# Fitting an antibody to the arginine-rich face of SdhE

How do you bind a surface crowded with arginines? Each one ends in a positive charge that is comfortable in water, yet each also offers a hydrocarbon stalk and a flat face for packing. Mix in a tryptophan and some acidic residues, and you have the problem posed by this mostly helical site on SdhE, an FAD assembly factor from Gammaproteobacteria.

The target was: MDPAADLRRLRWRCRRGMRELDQLFERWLAREYPTAGDAERGVFLRLLDCEDDRLWRWFMGYEACPDAELAALIARIRALPA

The starting binder, an antibody Fv, was: VH: QVQLQESGPGLVKPSETLSLTCTVSGGSISESFLEWGWIRQPPGKGLEWIGSIFNFVFTFYNPSLKSRVTISVDTSKNQFSLKMNSMTAADTAVYYCAREELKALGPGSRRKVLHFDYWGQGTLVTVSS VL: QSALTQPPSVSGAPGQRVAISCTGSSADSDDGAPVHWYQQLPRTAPKLLIYGGNIRASGVPDRFSGSQSGTSASLVITGLQPEDEADYFCQSLDLSSGEDVFGTGTKVTVL

Co-folded model of the target and the binder:
């Protein structure tokens, strides 16, 4: 698997058509992905598989995420400065 | 309006390295959801993608050229550059810089495009003794 | 590197309809790889004409239209005009390889 092809696919998946989600995902991809280990990258892939309405509720704090690994990642992404 | 302009030598000797720079005006090279690319066109022939860069460091290259190509960004000058080693006569072409935009086709839409929305004028590079 | 396949040339008289095919775009992805079209007038840089298979770029006359199904895309020019004489290139992203892939190019000649 070519790492460059993986990254282009990941960036494609990060673009959701919702400005707030798009900026949050791009921020994490730009700042955290380069140094993330395989486990953390795997949690991010699972997060990207979630439905946008659900992601929105979690990131805005309207609903608690029931998956502990996803919830921890959501918190880390939300903590990144704009 | 965003504008791109290539600069660099028009003549390169065989086996030497091509170095081109693209200067971006009317917009920031740091803007999200953009990629910055190089495309070439041998005279009378088609377009060949050379490679693209995003987030200053993440590069994607045409596999047939990958061993000879480096694309880099200088954010302080709002520029990105192409270096291509070991030039031959077959590398004679017009070289274009261009911007790619990763764009969603609506709020919450799964439909996305990645297309070249702005192109430089192109610069002819001739490889000759 | 693979190229998308286009006919080398098509021609038509003013007012006629011409169509340009583009085949070989990726069918391996559920999201599909939309096909984009560029017009390259003589001695100029390419210019975005159609993107996302069927969306006209700003300022492009409605006599240009695009469609896409499966691994094939088509650019249609109706009411052909002398200024439409140009080279036309399709392009898509191959998500499996991460490559931008251009078509082989089609020269449109206005008779």
């Amino acid at each position: 698997m070519d790492p460059a092809a993986d990254l282009r696919r990941l960036r494609w998946r990060c673009r959701r058509g919702m400005r707030e989600l798009d900026q949050l995902f791009e921020r994490w991809l730009a700042r955290e992905y380069p140094t993330a280990g395989d486990a953390e990258r795997g949690v991010f892939l699972r997060l990207l598989d979630c439905e946008d309405d659900r992601l929105w509720r979690w990131f805005m704090g309207y609903e608690a995420c029931p998956d502990a690994e996803l919830a921890a990642l959501i918190a880390r992404i939300r903590a990144l400065p704009a | 309006q965003v504008q791109l302009q290539e600069s660099g030598p028009g003549l390169v000797k065989p086996s030497e390295t091509l170095s081109l720079t693209c200067t971006v005006s009317g917009g920031s090279i740091s803007e999200s959801f953009l990629e910055w690319g190089w495309i070439r066109q041998p005279p009378g022939k088609g377009l060949e993608w050379i490679g693209s860069i995003f987030n200053f460091v993440f590069t994607f290259y045409n596999p047939s050229l990958k061993s000879r190509v480096t694309i880099s960004v200088d954010t302080s000058k709002n520029q990105f550059s192409l270096k291509m080693n070991s030039m031959t006569a077959a590398d004679t072409a017009v070289y274009y810089c261009a911007r790619e935009e990763l764009k969603a086709l609506g709020p919450g839409s799964r439909r996305k495009v990645l297309h070249f929305d702005y192109w430089g004028q192109g610069t002819l590079v001739t490889v000759s003794s | 590197q693979s190229a998308l396949t286009q006919p080398p040339s098509v021609s038509g008289a003013p007012g006629q309809r011409v169509a340009i095919s583009c085949t070989g775009s990726s069918a391996d992805s559920d999201d599909g790889a939309p096909v984009h079209w560029y017009q390259q007038l003589p001695r100029t840089a390419p210019k975005l004409l159609i993107y996302g298979g069927n969306i006209r770029a700003s300022g492009v006359p409605d006599r240009f239209s695009g469609s896409q199904s499966g691994t094939s895309a088509s650019l249609v020019i109706t009411g052909l005009q002398p200024e439409d004489e140009a080279d036309y290139f399709c392009q898509s992203l191959d998500l499996s390889s991460g490559e931008d892939v251009f078509g082989t190019g089609t020269k449109v000649t206005v008779l």

I will number residues sequentially along each chain, not by an antibody scheme. Nothing here was measured: every structure and every effect on binding was a model's prediction. A script chose the edits, and each variant was built on the running best and compared with it. Edits were carried forward only when the prediction improved.

## Heavy-chain CDR3 and the target backbone

We begin with heavy-chain K112→E, for which predicted binding suffered. The lysine had rested against target W12 and R15 and hydrogen-bonded to their backbone, whereas the glutamate could not be placed reliably. A carboxylate cannot donate those hydrogen bonds, which plausibly mattered more than its attraction to a positive surface.

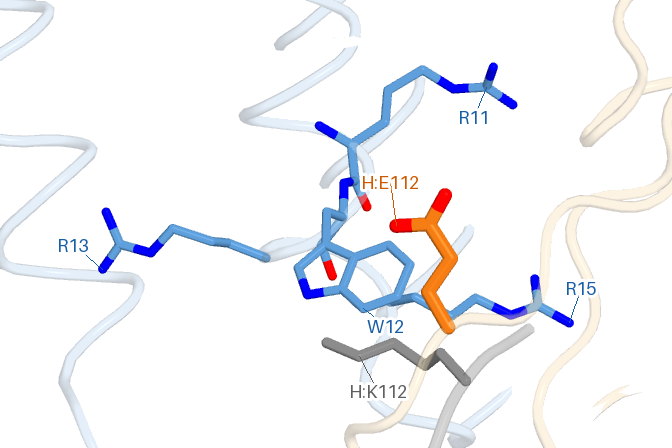
Heavy-chain K112→E near target W12 and R15, with the old side chain gray, the new one orange and the target blue. These views use one predicted model apiece and draw its polar contacts as dashes; the discussion ignores those that don't recur across predictions.

## Around the target's first helix

Introduce heavy-chain L34→G and S52→G, and what you got was no real shift in predicted binding. Position 34 lost its backbone hydrogen bond to target R11, and position 52 its slight contact with target R8. New backbone hydrogen bonds, from heavy-chain F33 to target R11 and light-chain D31 to target W12, may have compensated.

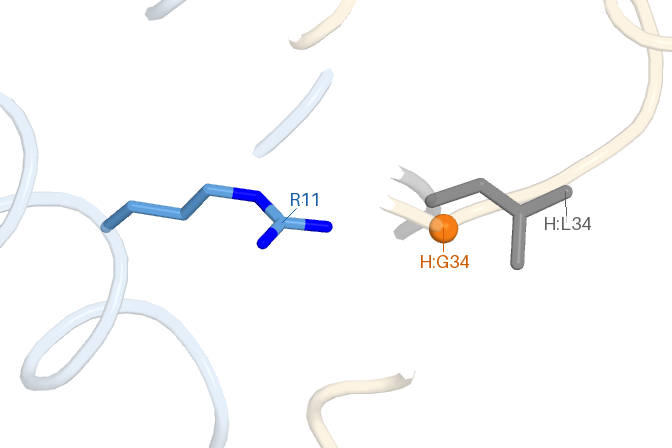
Heavy-chain L34→G beside target R11.

Per the model, heavy-chain F58→Y with light-chain L93→F probably boosted affinity. The tyrosine kept the packing on target L7 and P34 and also reached target Y33. Light-chain F93 met target R8 and W12, as the leucine had, while light-chain L95 gained packing on target R9. An aromatic ring can suit the flat faces of arginine and tryptophan, but I cannot divide the credit. Both edits entered the running best.

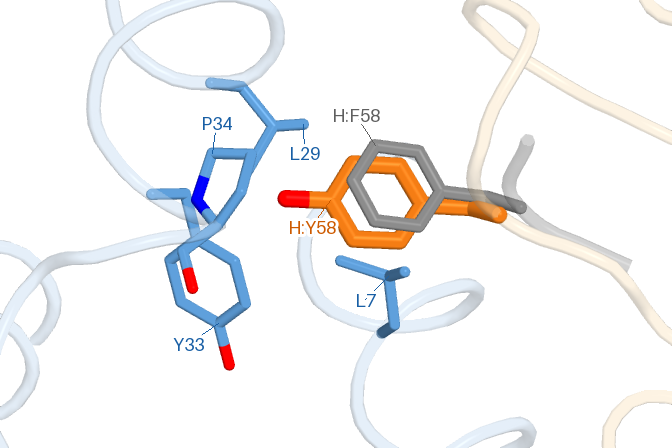
Heavy-chain F58→Y among target L7, L29, Y33 and P34.

As for heavy-chain F33→H and L102→E with light-chain F93→Q, predicted binding suffered badly. Heavy-chain F33 had covered target R15, D22 and E26; heavy-chain L102 had lain against target R11, W12 and R15; and light-chain F93 against target R8 and W12. The model could not position the replacements with confidence. Making so much packing surface polar at once was the likely trouble.

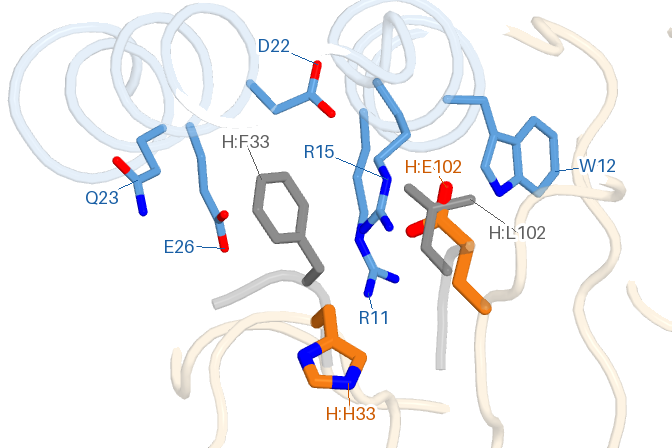
Heavy-chain F33→H and L102→E with target R11, W12, R15, D22 and E26.

With heavy-chain K103→I and light-chain L95→F and S96→N, what you got was essentially unchanged predicted binding. Heavy-chain position 103 still only grazed target R15. Both light-chain positions kept their backbone hydrogen bonds to target R9, and the phenylalanine covered target R9 and W12 as leucine had. New hydrogen bonds elsewhere brought no evident benefit.

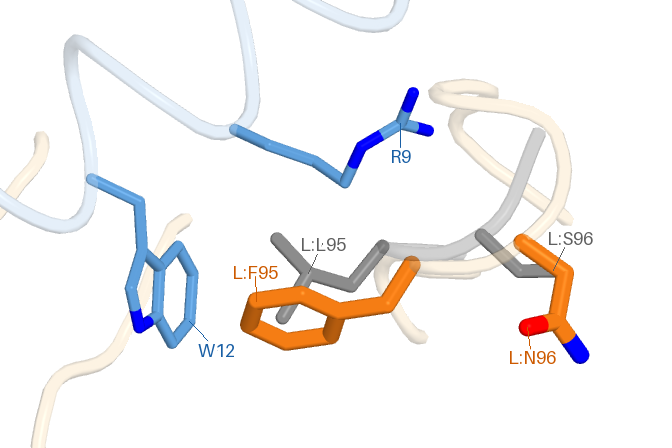
Light-chain L95→F and S96→N beside target R9 and W12.

## The heavy-chain loops across both helices

According to the model, heavy-chain F33→Y, T59→L and L102→I probably lowered affinity. The tyrosine kept the ring's packing but lost a backbone hydrogen bond to target E26, and position 59 remained marginal. The isoleucine held target R11 and R15 but no longer packed against W12. Moving a side chain's branch point may have spoiled that fit, although this edit was not tested alone.

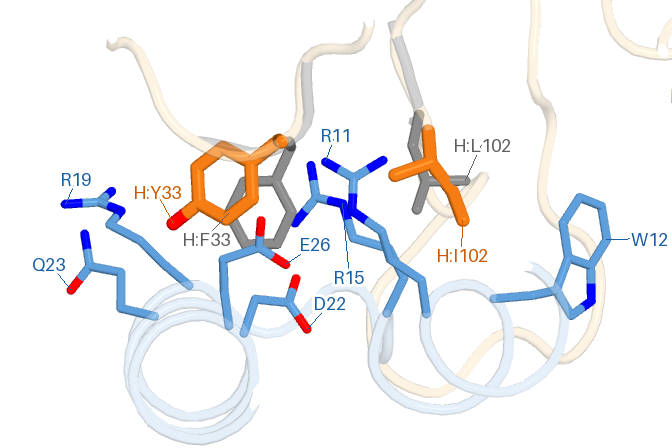
Heavy-chain F33→Y and L102→I with target R11, W12, R15, D22 and E26.

On the matter of heavy-chain Y58→I, predicted binding was about the same. Isoleucine kept target L7 but gave up target Y33 and P34, suggesting that the ring's longer reach was dispensable in this setting. The running best kept its tyrosine.

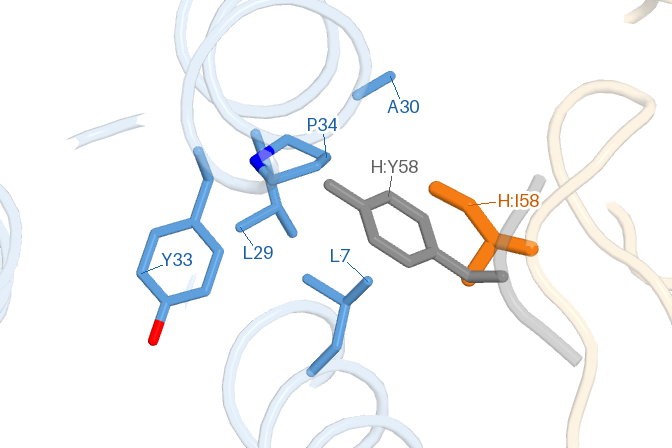
Heavy-chain Y58→I near target L7, Y33 and P34.

Introduce heavy-chain S32→L, and what you got was an improvement in predicted binding. Serine had merely brushed target E26, while leucine lay across target Q23, E26 and R27. Why would a greasy residue suit such polar neighbours? Their side chains begin with hydrocarbon, and I infer that leucine covered those stretches.

Heavy-chain F33 also gained packing on target Q23, and heavy-chain F54 on target A30. The gain came even though heavy-chain G108 lost its backbone hydrogen bond to target R16, and heavy-chain R110 drew close to that same positive residue. Leucine joined the running best.

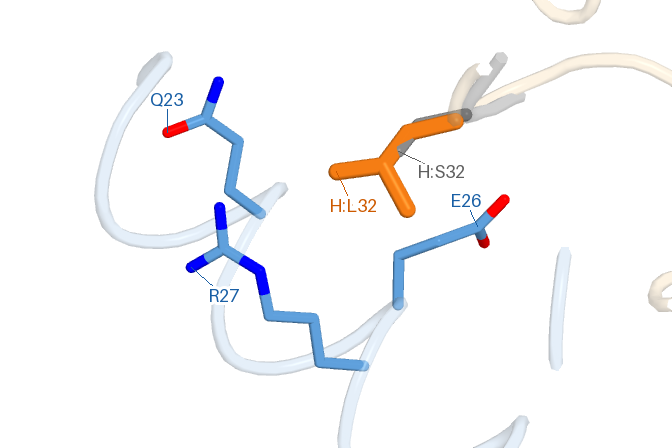
Heavy-chain S32→L beside target Q23, E26 and R27.

Per the model, heavy-chain L114→Q probably did not alter affinity. Either side chain only skimmed target R8, R11 and W12, so there was presumably little direct contact to win or lose.

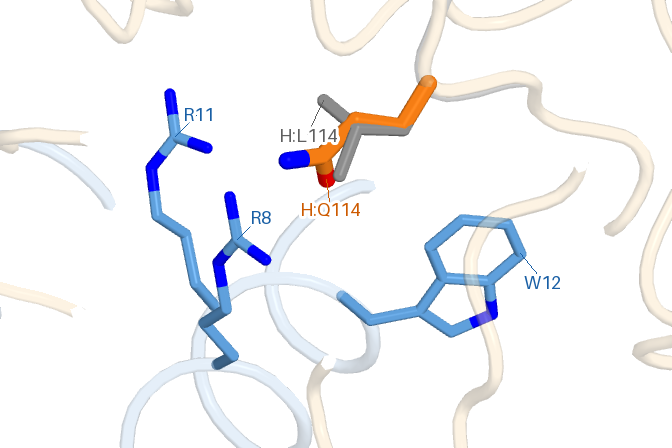
Heavy-chain L114→Q near target R8, R11 and W12.

For heavy-chain P107→L, computed binding was essentially unaffected. Proline had hardly reached target G17, and leucine did no more. Extra hydrophobic surface apparently found nothing to cover.

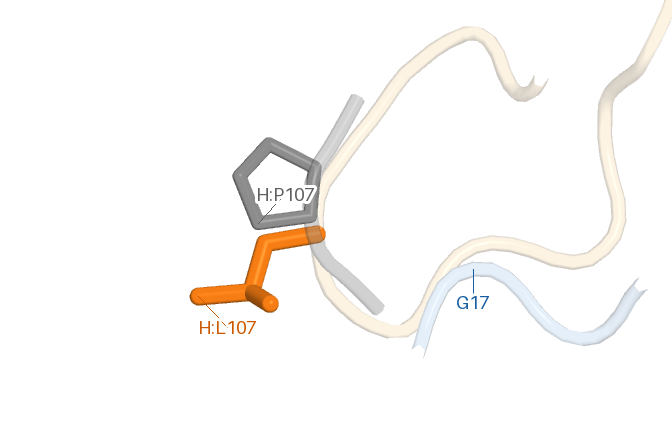
Heavy-chain P107→L near target G17.

Combine heavy-chain Y58→I and L114→Q, and what you got was a decline in predicted binding. Isoleucine kept target L7 but lost P34, glutamine stayed peripheral, and heavy-chain L34 lost its backbone hydrogen bond to target R11. Remember that each edit had been neutral alone, although Y58→I was tried before heavy-chain L32 arrived. Small costs may have added up, or the tyrosine may have mattered more in the newer setting.

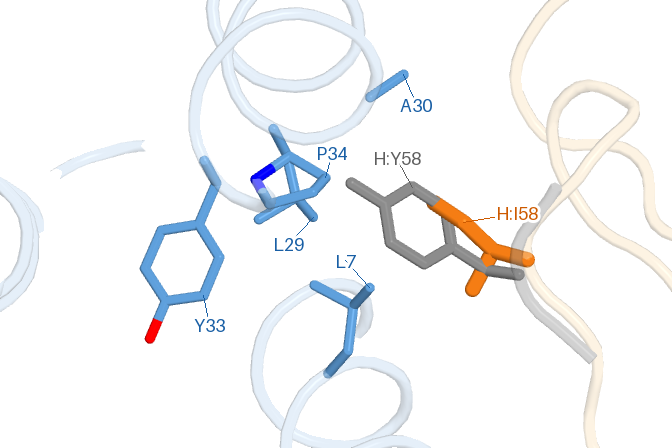
Heavy-chain Y58→I with target L7, A30 and P34.

By the model's account, heavy-chain F33→K, K103→W and A104→F probably lowered affinity sharply. The new lysine made a backbone hydrogen bond to target R11 but lost the ring's packing on target R15, D22, Q23 and E26. The tryptophan found no lasting contact, and position 104 moved from target R15 to R16 and G17. Heavy-chain L32, L34 and F54 lost contacts too. A positive charge near arginines and added bulk in CDR3 were both plausible culprits.

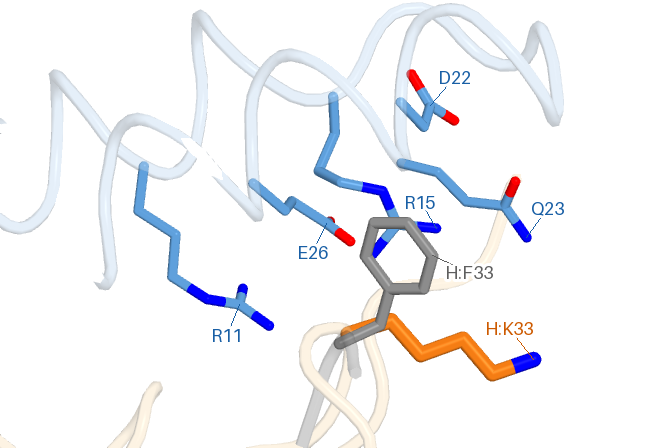
Heavy-chain F33→K among target R11, R15, D22, Q23 and E26.

When it came to heavy-chain L32→F, F33→Y and S109→E, predicted binding suffered. Position 32 kept target E26 but traded Q23 and R27 for L29 and a backbone hydrogen bond to R11. The tyrosine retained only target R15, and the glutamate scarcely reached target R16. Heavy-chain F54 also shifted from target E26 and A30 to L7. Perhaps the enlarged neighbours could not share the space along the helix.

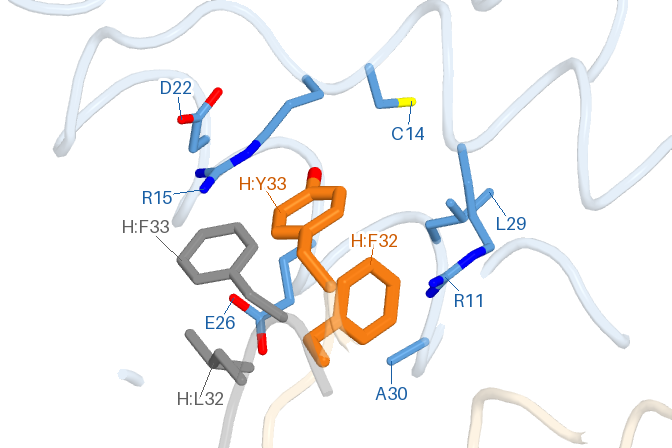
Heavy-chain L32→F and F33→Y with target R11, R15, E26 and L29.

## CDR3 and the target's charged groups

Put in heavy-chain R110→H, and what you got was no appreciable shift in predicted binding. Arginine had formed a salt bridge with target D52 while sitting against the like charge of target R16. Histidine packed against both and hydrogen-bonded to D52. Losing an attraction and a repulsion together may have come out even.

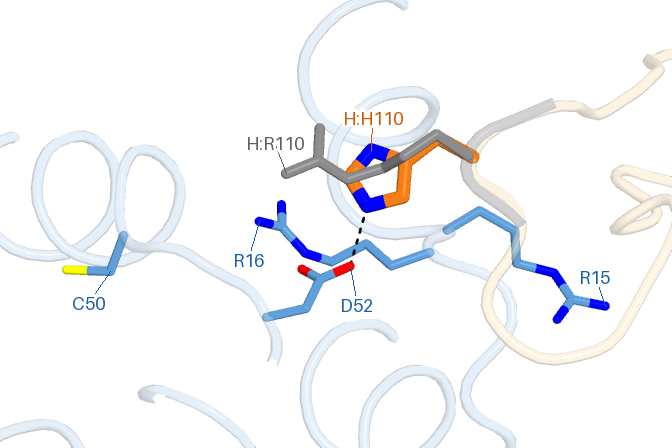
Heavy-chain R110→H near target R16 and D52.

Per the model, heavy-chain E100→Y and G108→A with light-chain S97→F probably lowered affinity a great deal. The glutamate's salt bridge with target R8 gave way to a hydrogen bond from tyrosine. Heavy-chain position 108 switched its backbone partner from target G17 to R16, the light-chain phenylalanine only grazed target A5, and heavy-chain L32, F33 and L34 each lost a contact. I suspect the missing charge beside R8, but restricting a flexible glycine could also have contributed.

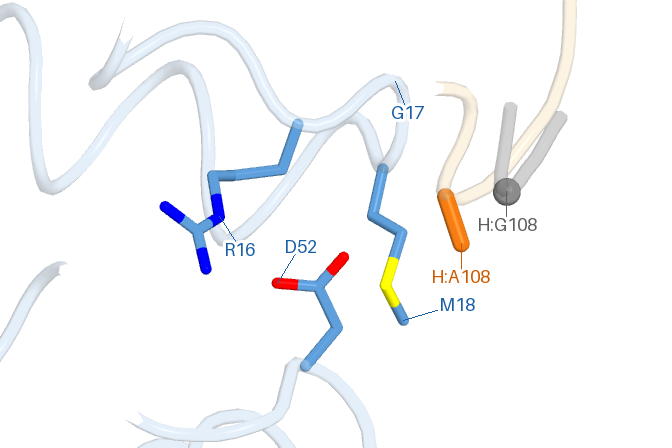
Heavy-chain G108→A beside target R16, G17, M18 and D52.

## Heavy-chain CDR2 and its neighbours

On the matter of heavy-chain F54→W and K103→E with light-chain G98→A, predicted binding improved. Phenylalanine had touched target R11, E26 and A30; tryptophan kept these, reached target L7 and L29, and hydrogen-bonded to E26. Its broader ring, carrying an NH donor, seemed suited to this partly greasy, partly charged patch.

Light-chain A98 added packing on target A5 and R8 while keeping its backbone hydrogen bond, and heavy-chain E103 stayed at the fringe of target R15. Elsewhere, heavy-chain W49 met target R8 and heavy-chain Y58 bonded to the backbone of target A30, while heavy-chain CDR1 shed some contacts. No edit was isolated, and all three entered the running best.

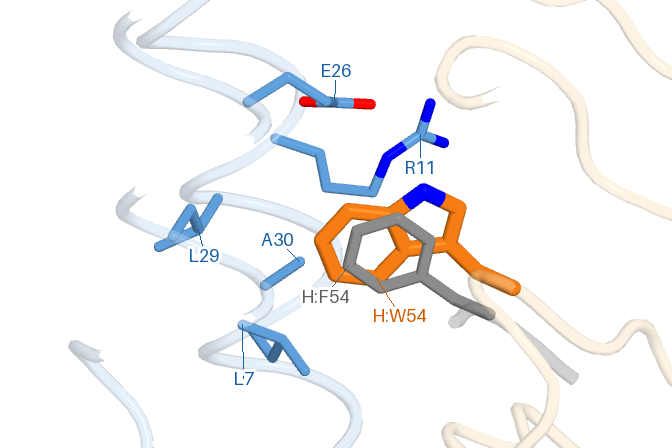
Heavy-chain F54→W among target L7, R11, E26, L29 and A30.

Introduce heavy-chain F33→S, and what you got was little shift in predicted binding. Serine kept the backbone hydrogen bond to target R11 but lost all the ring's packing, while heavy-chain L32 gained target A30 and a backbone hydrogen bond to R11. The contacts do not fully explain this tolerance. It cautions us against blaming position 33 alone for earlier declines, all of which involved other edits.

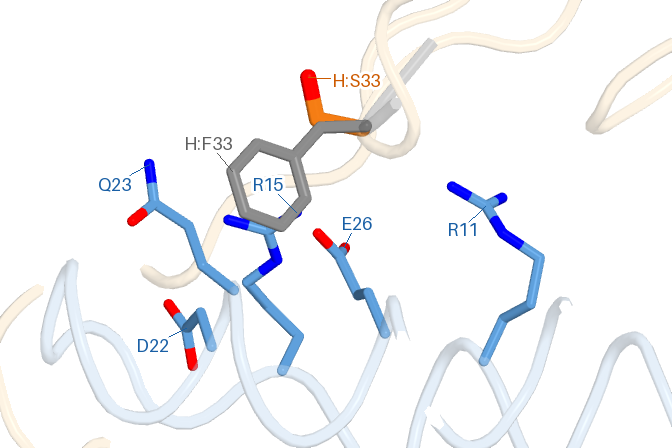
Heavy-chain F33→S with target R11, R15, D22, Q23 and E26.

In the model's view, heavy-chain V57→T probably did not alter affinity. Neither of these similarly shaped residues made persistent contact with the target, so the added hydroxyl presumably had little to do.

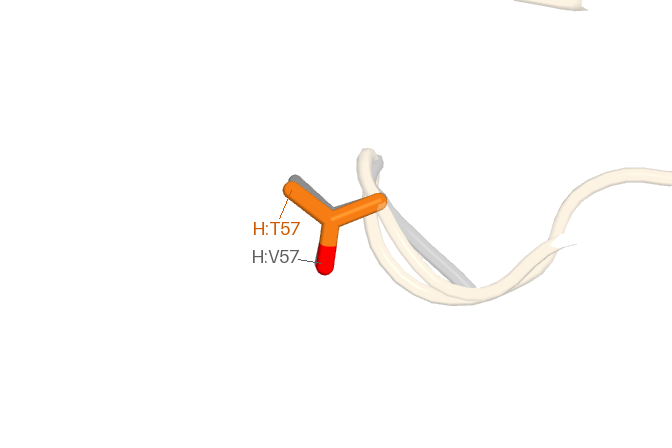
Heavy-chain V57→T, with no target residue close enough to be drawn.

## The interface as a whole

The overall best carried heavy-chain S32→L, F54→W, F58→Y and K103→E, with light-chain L93→F and G98→A. It was predicted to bind far better than the starting design, and its interface was modelled with confidence.

Its sequence was: VH: QVQLQESGPGLVKPSETLSLTCTVSGGSISELFLEWGWIRQPPGKGLEWIGSIWNFVYTFYNPSLKSRVTISVDTSKNQFSLKMNSMTAADTAVYYCAREELEALGPGSRRKVLHFDYWGQGTLVTVSS VL: QSALTQPPSVSGAPGQRVAISCTGSSADSDDGAPVHWYQQLPRTAPKLLIYGGNIRASGVPDRFSGSQSGTSASLVITGLQPEDEADYFCQSFDLSSAEDVFGTGTKVTVL

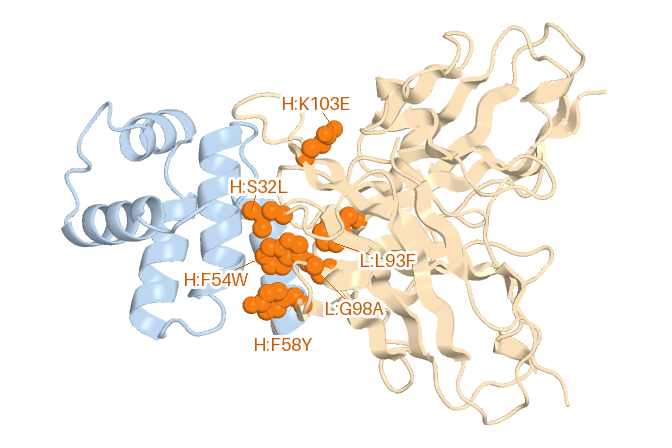
The whole final complex, with the target pale blue, the binder pale orange and side chains that differ from the start as orange spheres.

So what did this target want? The predictions favored designs with acids placed directly against its arginines: heavy-chain E35 at target R8 and R11, and heavy-chain E100 and light-chain D100 at target R8. Around target W12 they favored hydrophobic packing from heavy-chain L102 and light-chain F93 and L95, with heavy-chain K112 donating hydrogen bonds to the target backbone.

They also favored leucine at heavy-chain position 32, along the target's second helix, the only gain traced to a single edit. Tryptophan at heavy-chain 54, tyrosine at heavy-chain 58 and alanine at light-chain 98 were supported only as parts of combinations. Heavy-chain position 33 accepted either phenylalanine or serine in the final setting.

The predictions went against reversing the charge of heavy-chain K112, and against combinations that removed the acid at heavy-chain 100, made the central packing polar or enlarged heavy-chain 32 and 33 together. Lone edits at the fringe did little, and edits that looked harmless separately were not always harmless together.